# Designing a nanobody against a TusA family sulfurtransferase

The target is a bacterial sulfurtransferase of the TusA family.

Target sequence: MTGKTAFDREVDCYGLWCPMPIVKASEEMTRMEAGSVLKIISTDSAAEEDFRAWSRKTGNAFLECTRDGELLEIYIRKGA

Starting nanobody, numbered sequentially along the chain: QVKLQQSGGGLVQPGGSLRLSCAASESIDNFNFIGWYRQAPGNQRELVATIRESGSTSYADSVKGRFTISRDNAKNTVYLQMNNLEPGDTAVYYCNLIMPGYGPALNIYWGQGTQVTVSS

The predicted pose of the binder on its target:
């Protein structure tokens, strides 16, 4: 279903690669409320692995990664 | 506060090789990413190579097959092996270390820069 994963903020990381998607996501999350969801748009095939690892280190919850061609849509909930 | 000390640059002819080193003042066992960037005169700083804690690597298209990033955790040192150098590789090279911070934040450290010059 279109739009079924809700999010509060979106960061566009098209064309960026490790570590830049993580750097941009980290900056955005410092401005977010705990429990809010960040959507990351990425074209880096390694971004899912990077965000899973980052979430474990920072206590954020990796919710979902969906793929549309070369685009990854990654959803992460900010922890406490 | 982590400090990064770079070495290994210089002048080399096209086709030559150089190895850059970046020594950290503290352990590099727990990091998110380690990378090398470069900046040529009049240009923006560009990402060249990255190594993850897992050991997996990524490279800019312009250096794939010629450059290799690696690390030696026992020496707290990161390396960039640059082979088959071209005049277009001339730049100041910077090492970069990204560590976990508070919450979602990151602590980001830069080396002082090392000049690499490739000229005929």
């Amino acid at each position: 279903m279109t739009g079924k994963t809700a999010f509060d903020r979106e960061v566009d990381c098209y064309g960026l690669w490790c570590p830049m998607p993580i750097v941009k996501a980290s900056e955005e999350m410092t401005r977010m409320e705990a429990g809010s969801v960040l959507k990351i748009i990425s074209t880096d095939s390694a971004a899912e692995e990077d965000f899973r690892a980052w979430s474990r280190k920072t206590g954020n919850a990796f919710l979902e990664c969906t793929r549309d061609g070369e685009l990854l849509e990654i959803y992460i909930r900010k922890g406490a | 506060q982590v400090k990064l000390q770079q070495s290994g640059g210089g002048l080399v002819q096209p086709g030559g090789s150089l190895r850059l080193s970046c020594a950290a003042s503290e352990s590099i066992d727990n990091f998110n990413f380690i990378g090398w960037y470069r900046q040529a005169p009049g240009n923006q700083r560009e990402l060249v190579a990255t190594i993850r804690e897992s050991g997996s690597t990524s490279y800019a298209d312009s250096v794939k097959g010629r450059f290799t990033i690696s690390r030696d955790n026992a020496k707290n040192t990161v390396y960039l092996q640059m082979n088959n150098l071209e005049p277009g590789d001339t730049a100041v090279y910077y090492c970069n270390l990204i560590m976990p911070g508070y919450g979602p934040a990151l602590n980001i450290y830069w080396g002082q820069g090392t000049q690499v010059t490739v000229s005929s």

All structures and binding effects described here are computed predictions, not measurements.

## Candidate 1: Ser58 to Leu, Pro104 to Asn

The nanobody's Ser58, in CDR2, rests against target Trp17. Pro104, in CDR3, touches target Met29, Thr30, Trp54 and Lys78, and its backbone hydrogen-bonds to Ser26.

Changing both is predicted to impair binding severely. No reliable binding mode emerges, so contacts offer no explanation. The starting design remains the baseline.

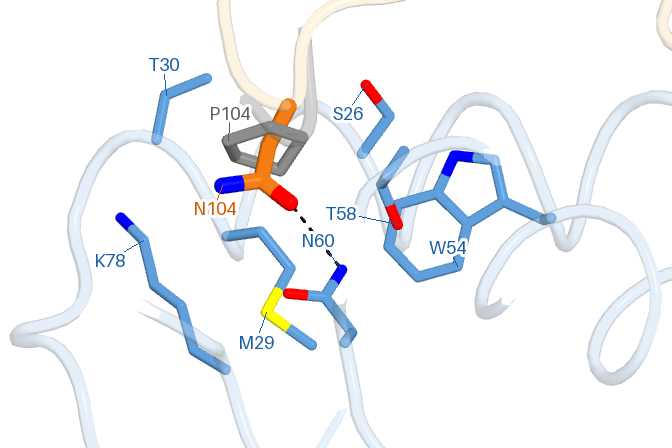
Pro104 to Asn near target Ser26, Met29 and Trp54, with the old side chain gray, the new one orange and target residues blue. Here and below, any dashes link polar atoms that lie close in one sampled model; a bond that most other predictions lack is treated as absent in the text.

## Candidate 2: Thr50 to Phe, Gly103 to Asn

Thr50, in CDR2, touches target Cys18 and hydrogen-bonds to its backbone. Gly103 only grazes target Thr58.

This candidate is expected to be a stronger binder and becomes the baseline. Phe50 gives up the hydrogen bond but covers both Cys18 and Pro19, a nonpolar patch that plausibly suits a ring. Asn103 meets Thr58 and hydrogen-bonds to target Asn60. Either change could supply the gain.

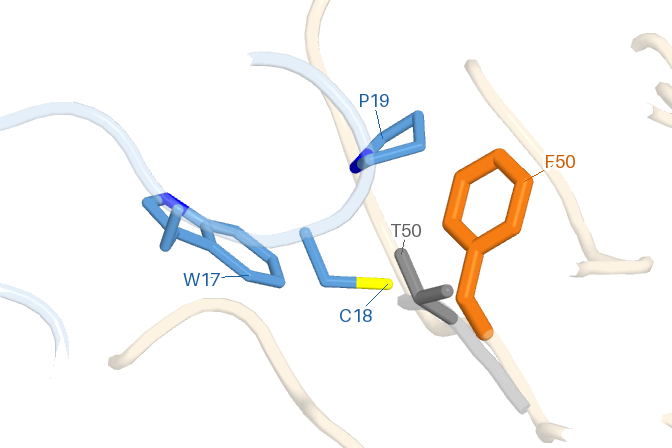
Thr50 to Phe beside target Trp17, Cys18 and Pro19.

## Candidate 3: Phe50 to Tyr, Ser54 to Arg

Phe50 lies over target Cys18 and Pro19, while nearby Ser54 hydrogen-bonds to target Glu49.

The pair is expected to reduce affinity sharply and is dropped. The complex cannot be modelled with confidence, leaving it unclear whether the added hydroxyl or the long arginine is responsible.

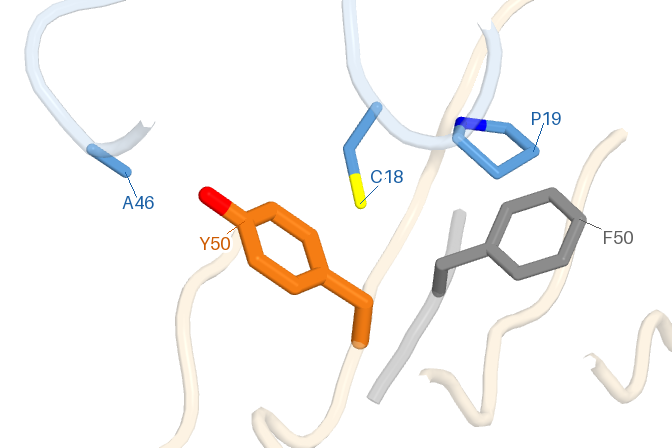
Phe50 to Tyr near target Cys18, Pro19 and Ala46.

## Candidate 4: Asn32 to Leu, Pro104 to Gly

Asn32, in CDR1, skims target Trp54 and Lys57. Pro104 touches target Met29, Thr30 and Lys78, with its backbone bonded to Ser26.

These changes are predicted to improve binding, and both join the baseline. Leu32 settles against target Ala53, Trp54 and Lys57, where a ring and hydrocarbon groups probably favor leucine over a polar amide. Gly104's backbone hydrogen-bonds to both Ser26 and Trp54, although Asn103 loses its bond to target Asn60.

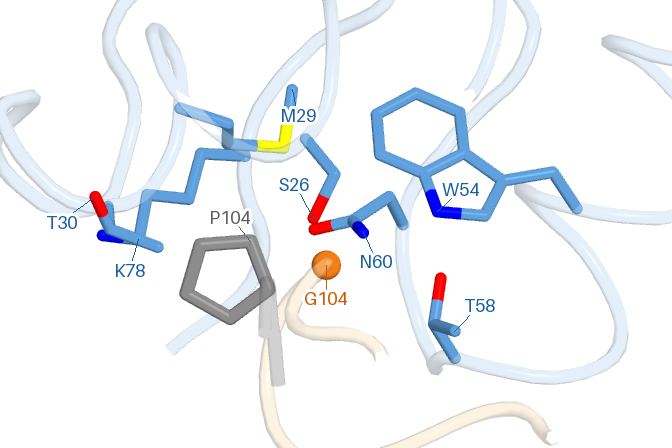
Pro104 to Gly near target Ser26, Met29 and Trp54.

## Candidate 5: Ile98 to Leu, Leu106 to Phe

Both positions are in CDR3. Ile98 contacts target Pro19, and Leu106 sits against the target helix carrying Ile22, Val23 and Ser26.

The result is expected to be a much weaker binder, so the baseline stands. Leu98 moves over to Ile22 and Val23, Phe106 reaches target Trp54, and hydrogen bonds from the nanobody's Ser54 and Gly104 to target Glu49 and Ser26 disappear. The larger ring may force this rearrangement.

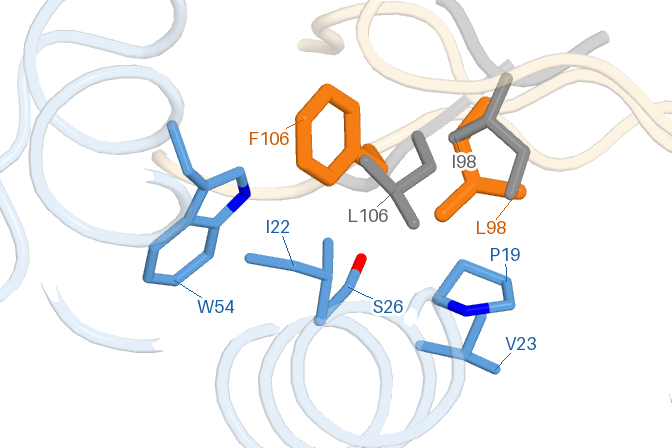
Leu106 to Phe and Ile98 to Leu near target Pro19, Ile22, Val23 and Trp54.

## Candidate 6: Ile98 to Leu, Tyr102 to Phe

Ile98 leans on target Pro19, and Tyr102 brushes target Ala80.

This combination is predicted to impair binding and is set aside. Leu98 still reaches Pro19, while Phe102 finds no lasting partner. Such small contact differences do not explain the loss.

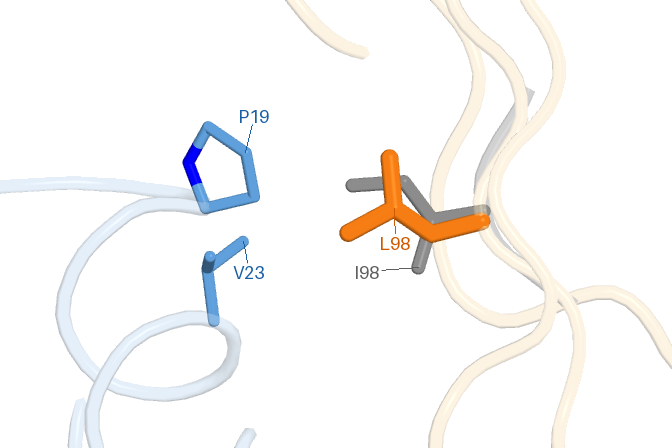
Ile98 to Leu beside target Pro19 and Val23.

## Candidate 7: Leu32 to Glu, Phe33 to Ile

Leu32 covers target Ala53, Trp54 and Lys57. Its neighbor Phe33 sits among target Cys18, Pro19, Ile22 and Asp50.

Replacing both is expected to reduce affinity drastically, and neither change is kept. There is no trustworthy complex to inspect, but putting a charge on a largely nonpolar surface and removing a well-surrounded ring could each be costly.

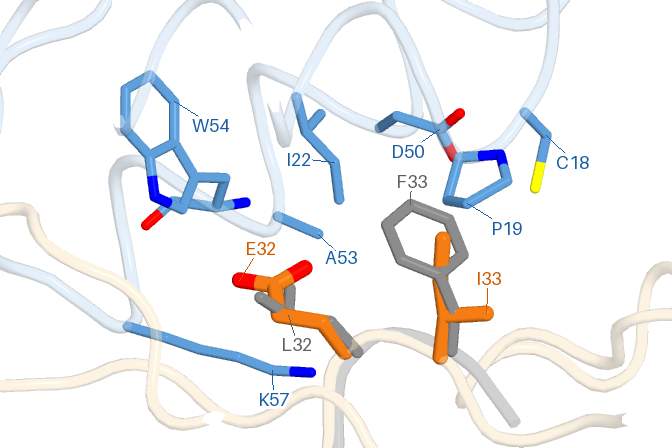
Phe33 to Ile and Leu32 to Glu near target Pro19, Ile22, Trp54 and Lys57.

## Candidate 8: Phe50 to Met, Ser58 to Trp

Phe50 contacts target Cys18 and Pro19, and the nanobody's Ser58 lies against target Trp17 and Cys18.

The candidate is expected to be a weaker binder than the baseline, which stays. Met50 reaches only Cys18, and Trp58 makes no stable contact. Framework residue Leu47 also leaves target Trp17 and Pro19, suggesting a poorer fit around this target loop.

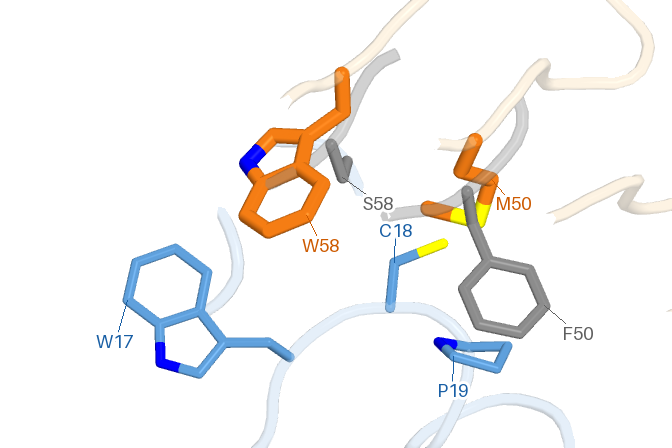
Phe50 to Met and Ser58 to Trp beside target Trp17, Cys18 and Pro19.

## Candidate 9: Leu32 to Ser, Tyr59 to Trp

Leu32 rests on target Ala53, Trp54 and Lys57, whereas Tyr59 only skirts target Trp17.

Together these changes are predicted to impair binding greatly, and they are discarded. Trp59 is as peripheral as the tyrosine, but Ser32 retains just a glancing contact with Lys57. Lost nonpolar coverage at position 32 is the likelier cause.

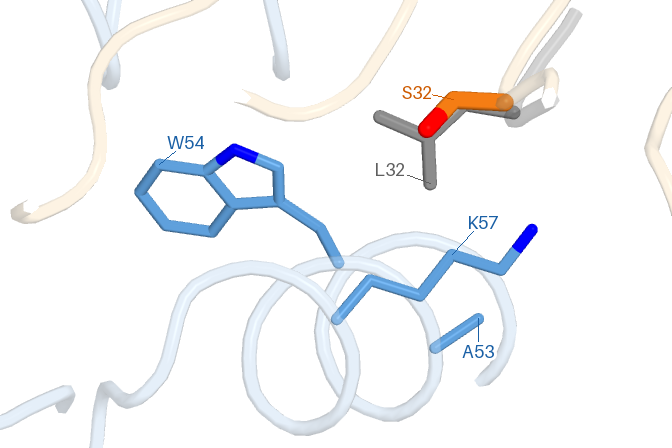
Leu32 to Ser beside target Ala53, Trp54 and Lys57.

## Candidate 10: Phe31 to Met, Phe33 to Asn

Phe31 hardly reaches target Lys57, while Phe33 nestles among target Cys18, Pro19, Ile22 and Asp50.

This version is expected to be a far weaker binder and is not kept. Met31 stays marginal, and Asn33 merely grazes Cys18. The nanobody's Leu47 and Phe50 both lose Pro19, hinting that the ring at 33 helps seat its neighbors.

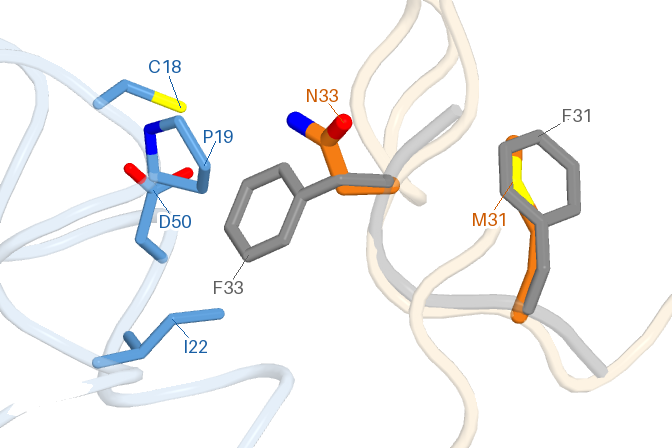
Phe33 to Asn and Phe31 to Met, with target Cys18, Pro19, Ile22 and Asp50.

## Candidate 11: Ser58 to Leu, Leu106 to Gly

Ser58 touches target Trp17 and Cys18, and Leu106 lies along target Ile22, Val23 and Ser26.

The changes are expected to reduce affinity substantially, leaving the baseline in place. Neither new residue holds a contact, and the nanobody shifts, pulling its Leu47 off target Trp17 and Pro19. Glycine probably removes a hydrophobic anchor, though Leu58 may contribute too.

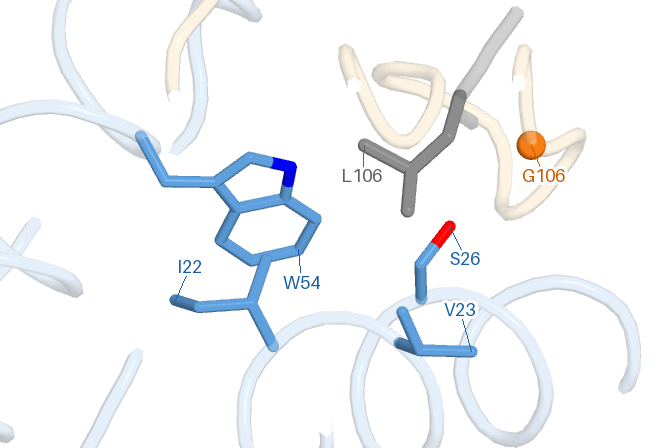
Leu106 to Gly near target Ile22, Val23, Ser26 and Trp54.

## Candidate 12: Tyr59 to Lys, Pro100 to Tyr

Tyr59 makes faint contact with target Trp17. Pro100, in CDR3, rests against target Lys57.

The pair is predicted to impair binding heavily and is dropped. Lys59 has no consistent partner. Tyr100 spreads over target Trp54, Lys57 and Thr58, but the nanobody's Leu32 loses its hold on target Ala53, Trp54 and Lys57. The ring seems to gain its contacts by displacing the leucine.

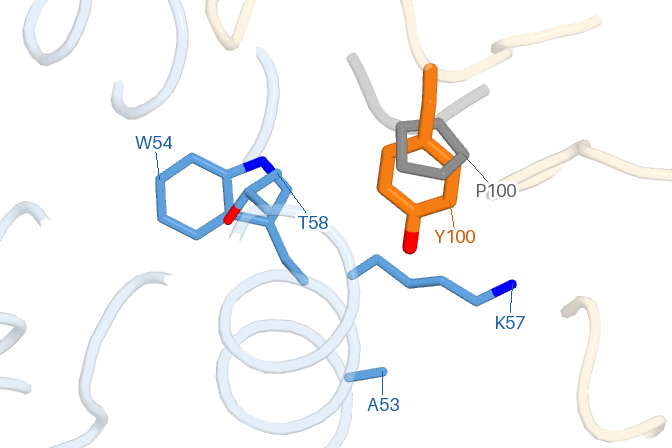
Pro100 to Tyr beside target Ala53, Trp54, Lys57 and Thr58.

## Candidate 13: Ser56 to Thr, Pro100 to Val

Ser56, in CDR2, sits at the edge of contact with target Glu49, and Pro100 touches target Lys57.

This candidate is expected to be a weaker binder, so the baseline holds. Thr56 hydrogen-bonds to Glu49 and Val100 adds target Thr58, yet the nanobody's Gly104 loses its bond to target Ser26. Proline may help hold CDR3 in shape.

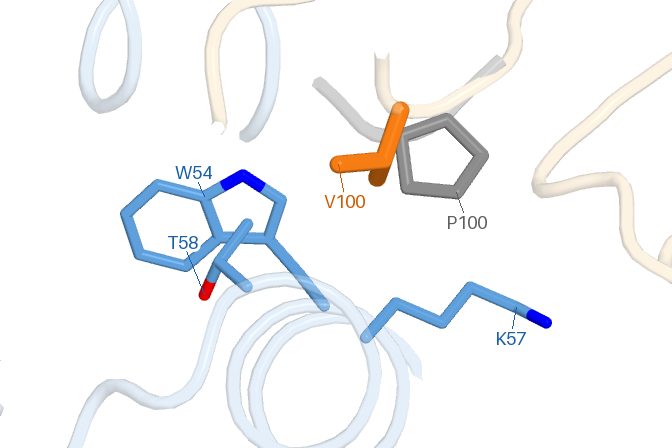
Pro100 to Val beside target Trp54, Lys57 and Thr58.

## Candidate 14: Asn30 to Lys, Gly104 to Lys

Asn30, in CDR1, hydrogen-bonds to target Lys57. Gly104's backbone bonds to target Ser26 and Trp54.

The two lysines are expected to reduce affinity markedly and are not retained. Lys30 loses the hydrogen bond. Lys104 gives up Trp54 but keeps Ser26 and extends to target Thr58, Asn60, Lys78 and Gly79. Each new positive charge lies near a target lysine, so repulsion may outweigh the added contacts.

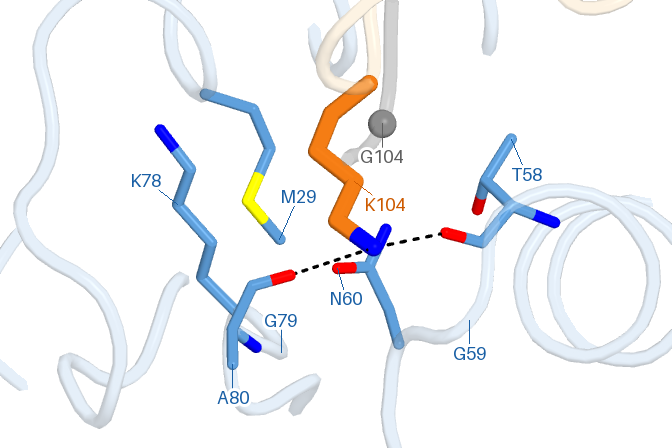
Gly104 to Lys near target Thr58, Asn60, Lys78 and Gly79.

## Candidate 15: Tyr102 to Ser, Gly104 to Pro

Tyr102 scarcely meets target Ala80, while Gly104 hydrogen-bonds to target Ser26 and Trp54.

Predicted binding is essentially unchanged, and the baseline stays. Ser102 makes no lasting contact. Pro104 trades the Trp54 bond for contacts with target Met29, Thr30 and Lys78, and the nanobody's Asn103 regains its bond to target Asn60. The two arrangements appear comparable.

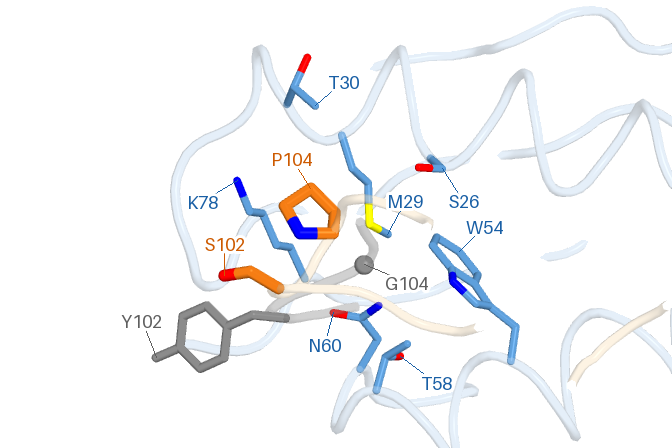
Gly104 to Pro and Tyr102 to Ser, with target Ser26, Met29, Thr30 and Lys78.

## Candidate 16: Asn30 to Asp, Gly104 to Pro

Asn30 hydrogen-bonds to target Lys57, and Gly104 to target Ser26 and Trp54.

Affinity is expected to stay about level, so neither change is adopted. Asp30 forms a salt bridge with Lys57, without evident benefit, and Pro104 recovers its earlier contacts. Proline's return again appears to cost little, suggesting that Leu32 supplied most of the gain in candidate 4.

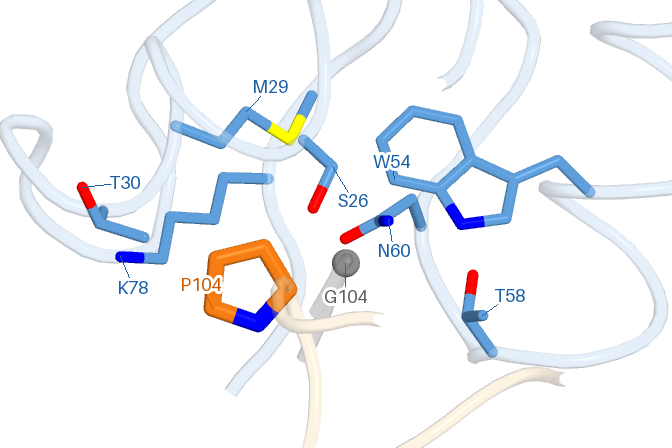
Gly104 to Pro near target Ser26, Trp54 and Asn60.

## Candidate 17: Glu53 to Gln, Ser56 to Arg

Glu53, in CDR2, forms a salt bridge with target Lys57. Ser56 only just reaches target Glu49.

These changes are expected to enhance affinity and form the new baseline. Gln53 holds Lys57 through a hydrogen bond, while Arg56 lies against target Ala46 and makes a salt bridge with Glu49. A more positive CDR2 plausibly suits the target's acidic Glu49 and Asp50, though neither change is tested alone.

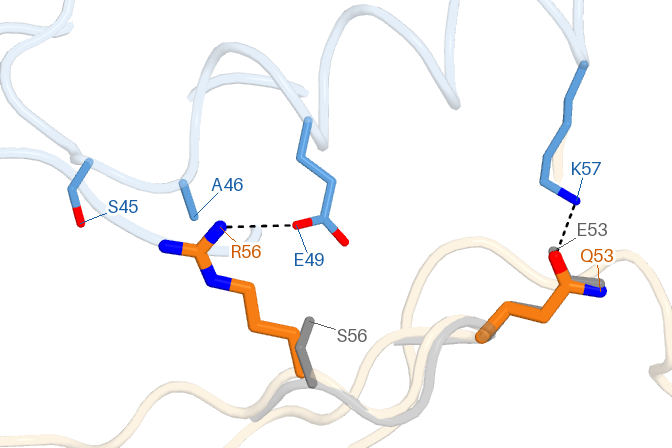
Ser56 to Arg and Glu53 to Gln near target Ala46, Glu49 and Lys57.

## Candidate 18: Phe31 to Asn, Ile98 to Pro

Phe31 lightly brushes target Lys57, and Ile98 rests on target Pro19.

The outcome is expected to be a much weaker binder, and the baseline is retained. Asn31 remains peripheral, but Pro98 loses Pro19. Further along CDR3, Asn103 and Gly104 lose their backbone hydrogen bonds to target Thr58, Ser26 and Trp54. Proline may distort the loop from its base.

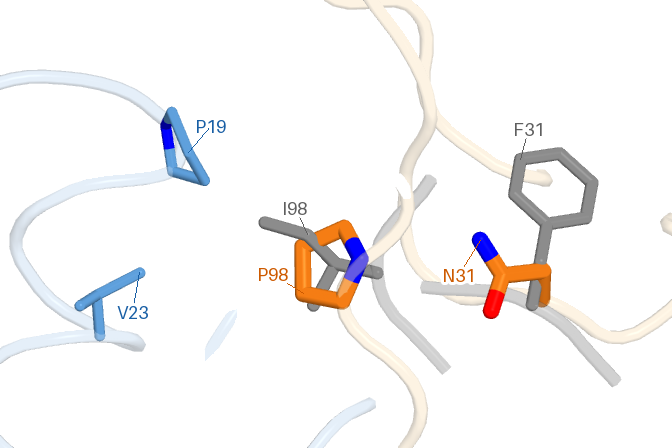
Ile98 to Pro and Phe31 to Asn, with target Pro19 and Val23.

## The final design

The best design overall is candidate 17, which is expected to be a much stronger binder than the starting nanobody and has a confidently modelled interface. It carries Asn32 to Leu, Thr50 to Phe, Glu53 to Gln, Ser56 to Arg, Gly103 to Asn and Pro104 to Gly.

Final sequence: QVKLQQSGGGLVQPGGSLRLSCAASESIDNFLFIGWYRQAPGNQRELVAFIRQSGRTSYADSVKGRFTISRDNAKNTVYLQMNNLEPGDTAVYYCNLIMPGYNGALNIYWGQGTQVTVSS

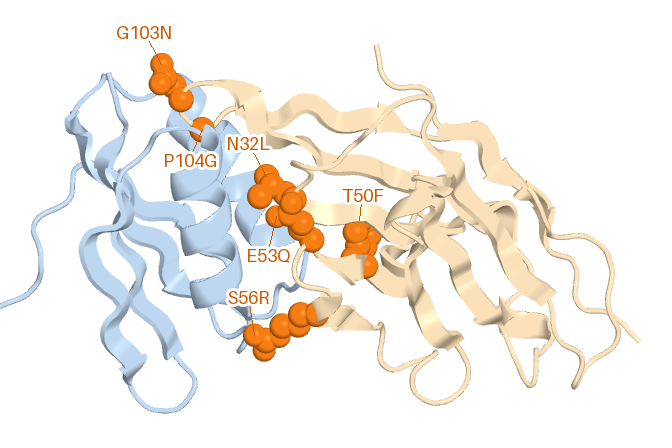
The final complex, with the target pale blue, the nanobody pale orange and side chains that differ from the start as orange spheres.

## What this target wants from a binder

The predictions favor a snug hydrophobic cover for the target's Trp17, Cys18 and Pro19 loop, supplied by the nanobody's Phe33, Leu47, Phe50 and Ile98. They also favor leucines against the target helices: Leu32 on Ala53, Trp54 and Lys57, and Leu106 on Ile22, Val23 and Ser26.

Around this core, the favored design pairs its Arg52 and Arg56 with target Asp50 and Glu49, and offers target Lys57 a polar partner in Gln53. In CDR3, Pro100 is preferred, and either glycine or proline at 104 preserves a backbone bond to target Ser26.

Since changes come in pairs, individual blame is uncertain. Still, the predictions argue against small or polar replacements for the hydrophobic anchors, bulky residues at 58, 100 or 106, proline at 98, and lysines facing target Lys57 or Lys78. New contacts seem to help most when they leave the existing anchors seated.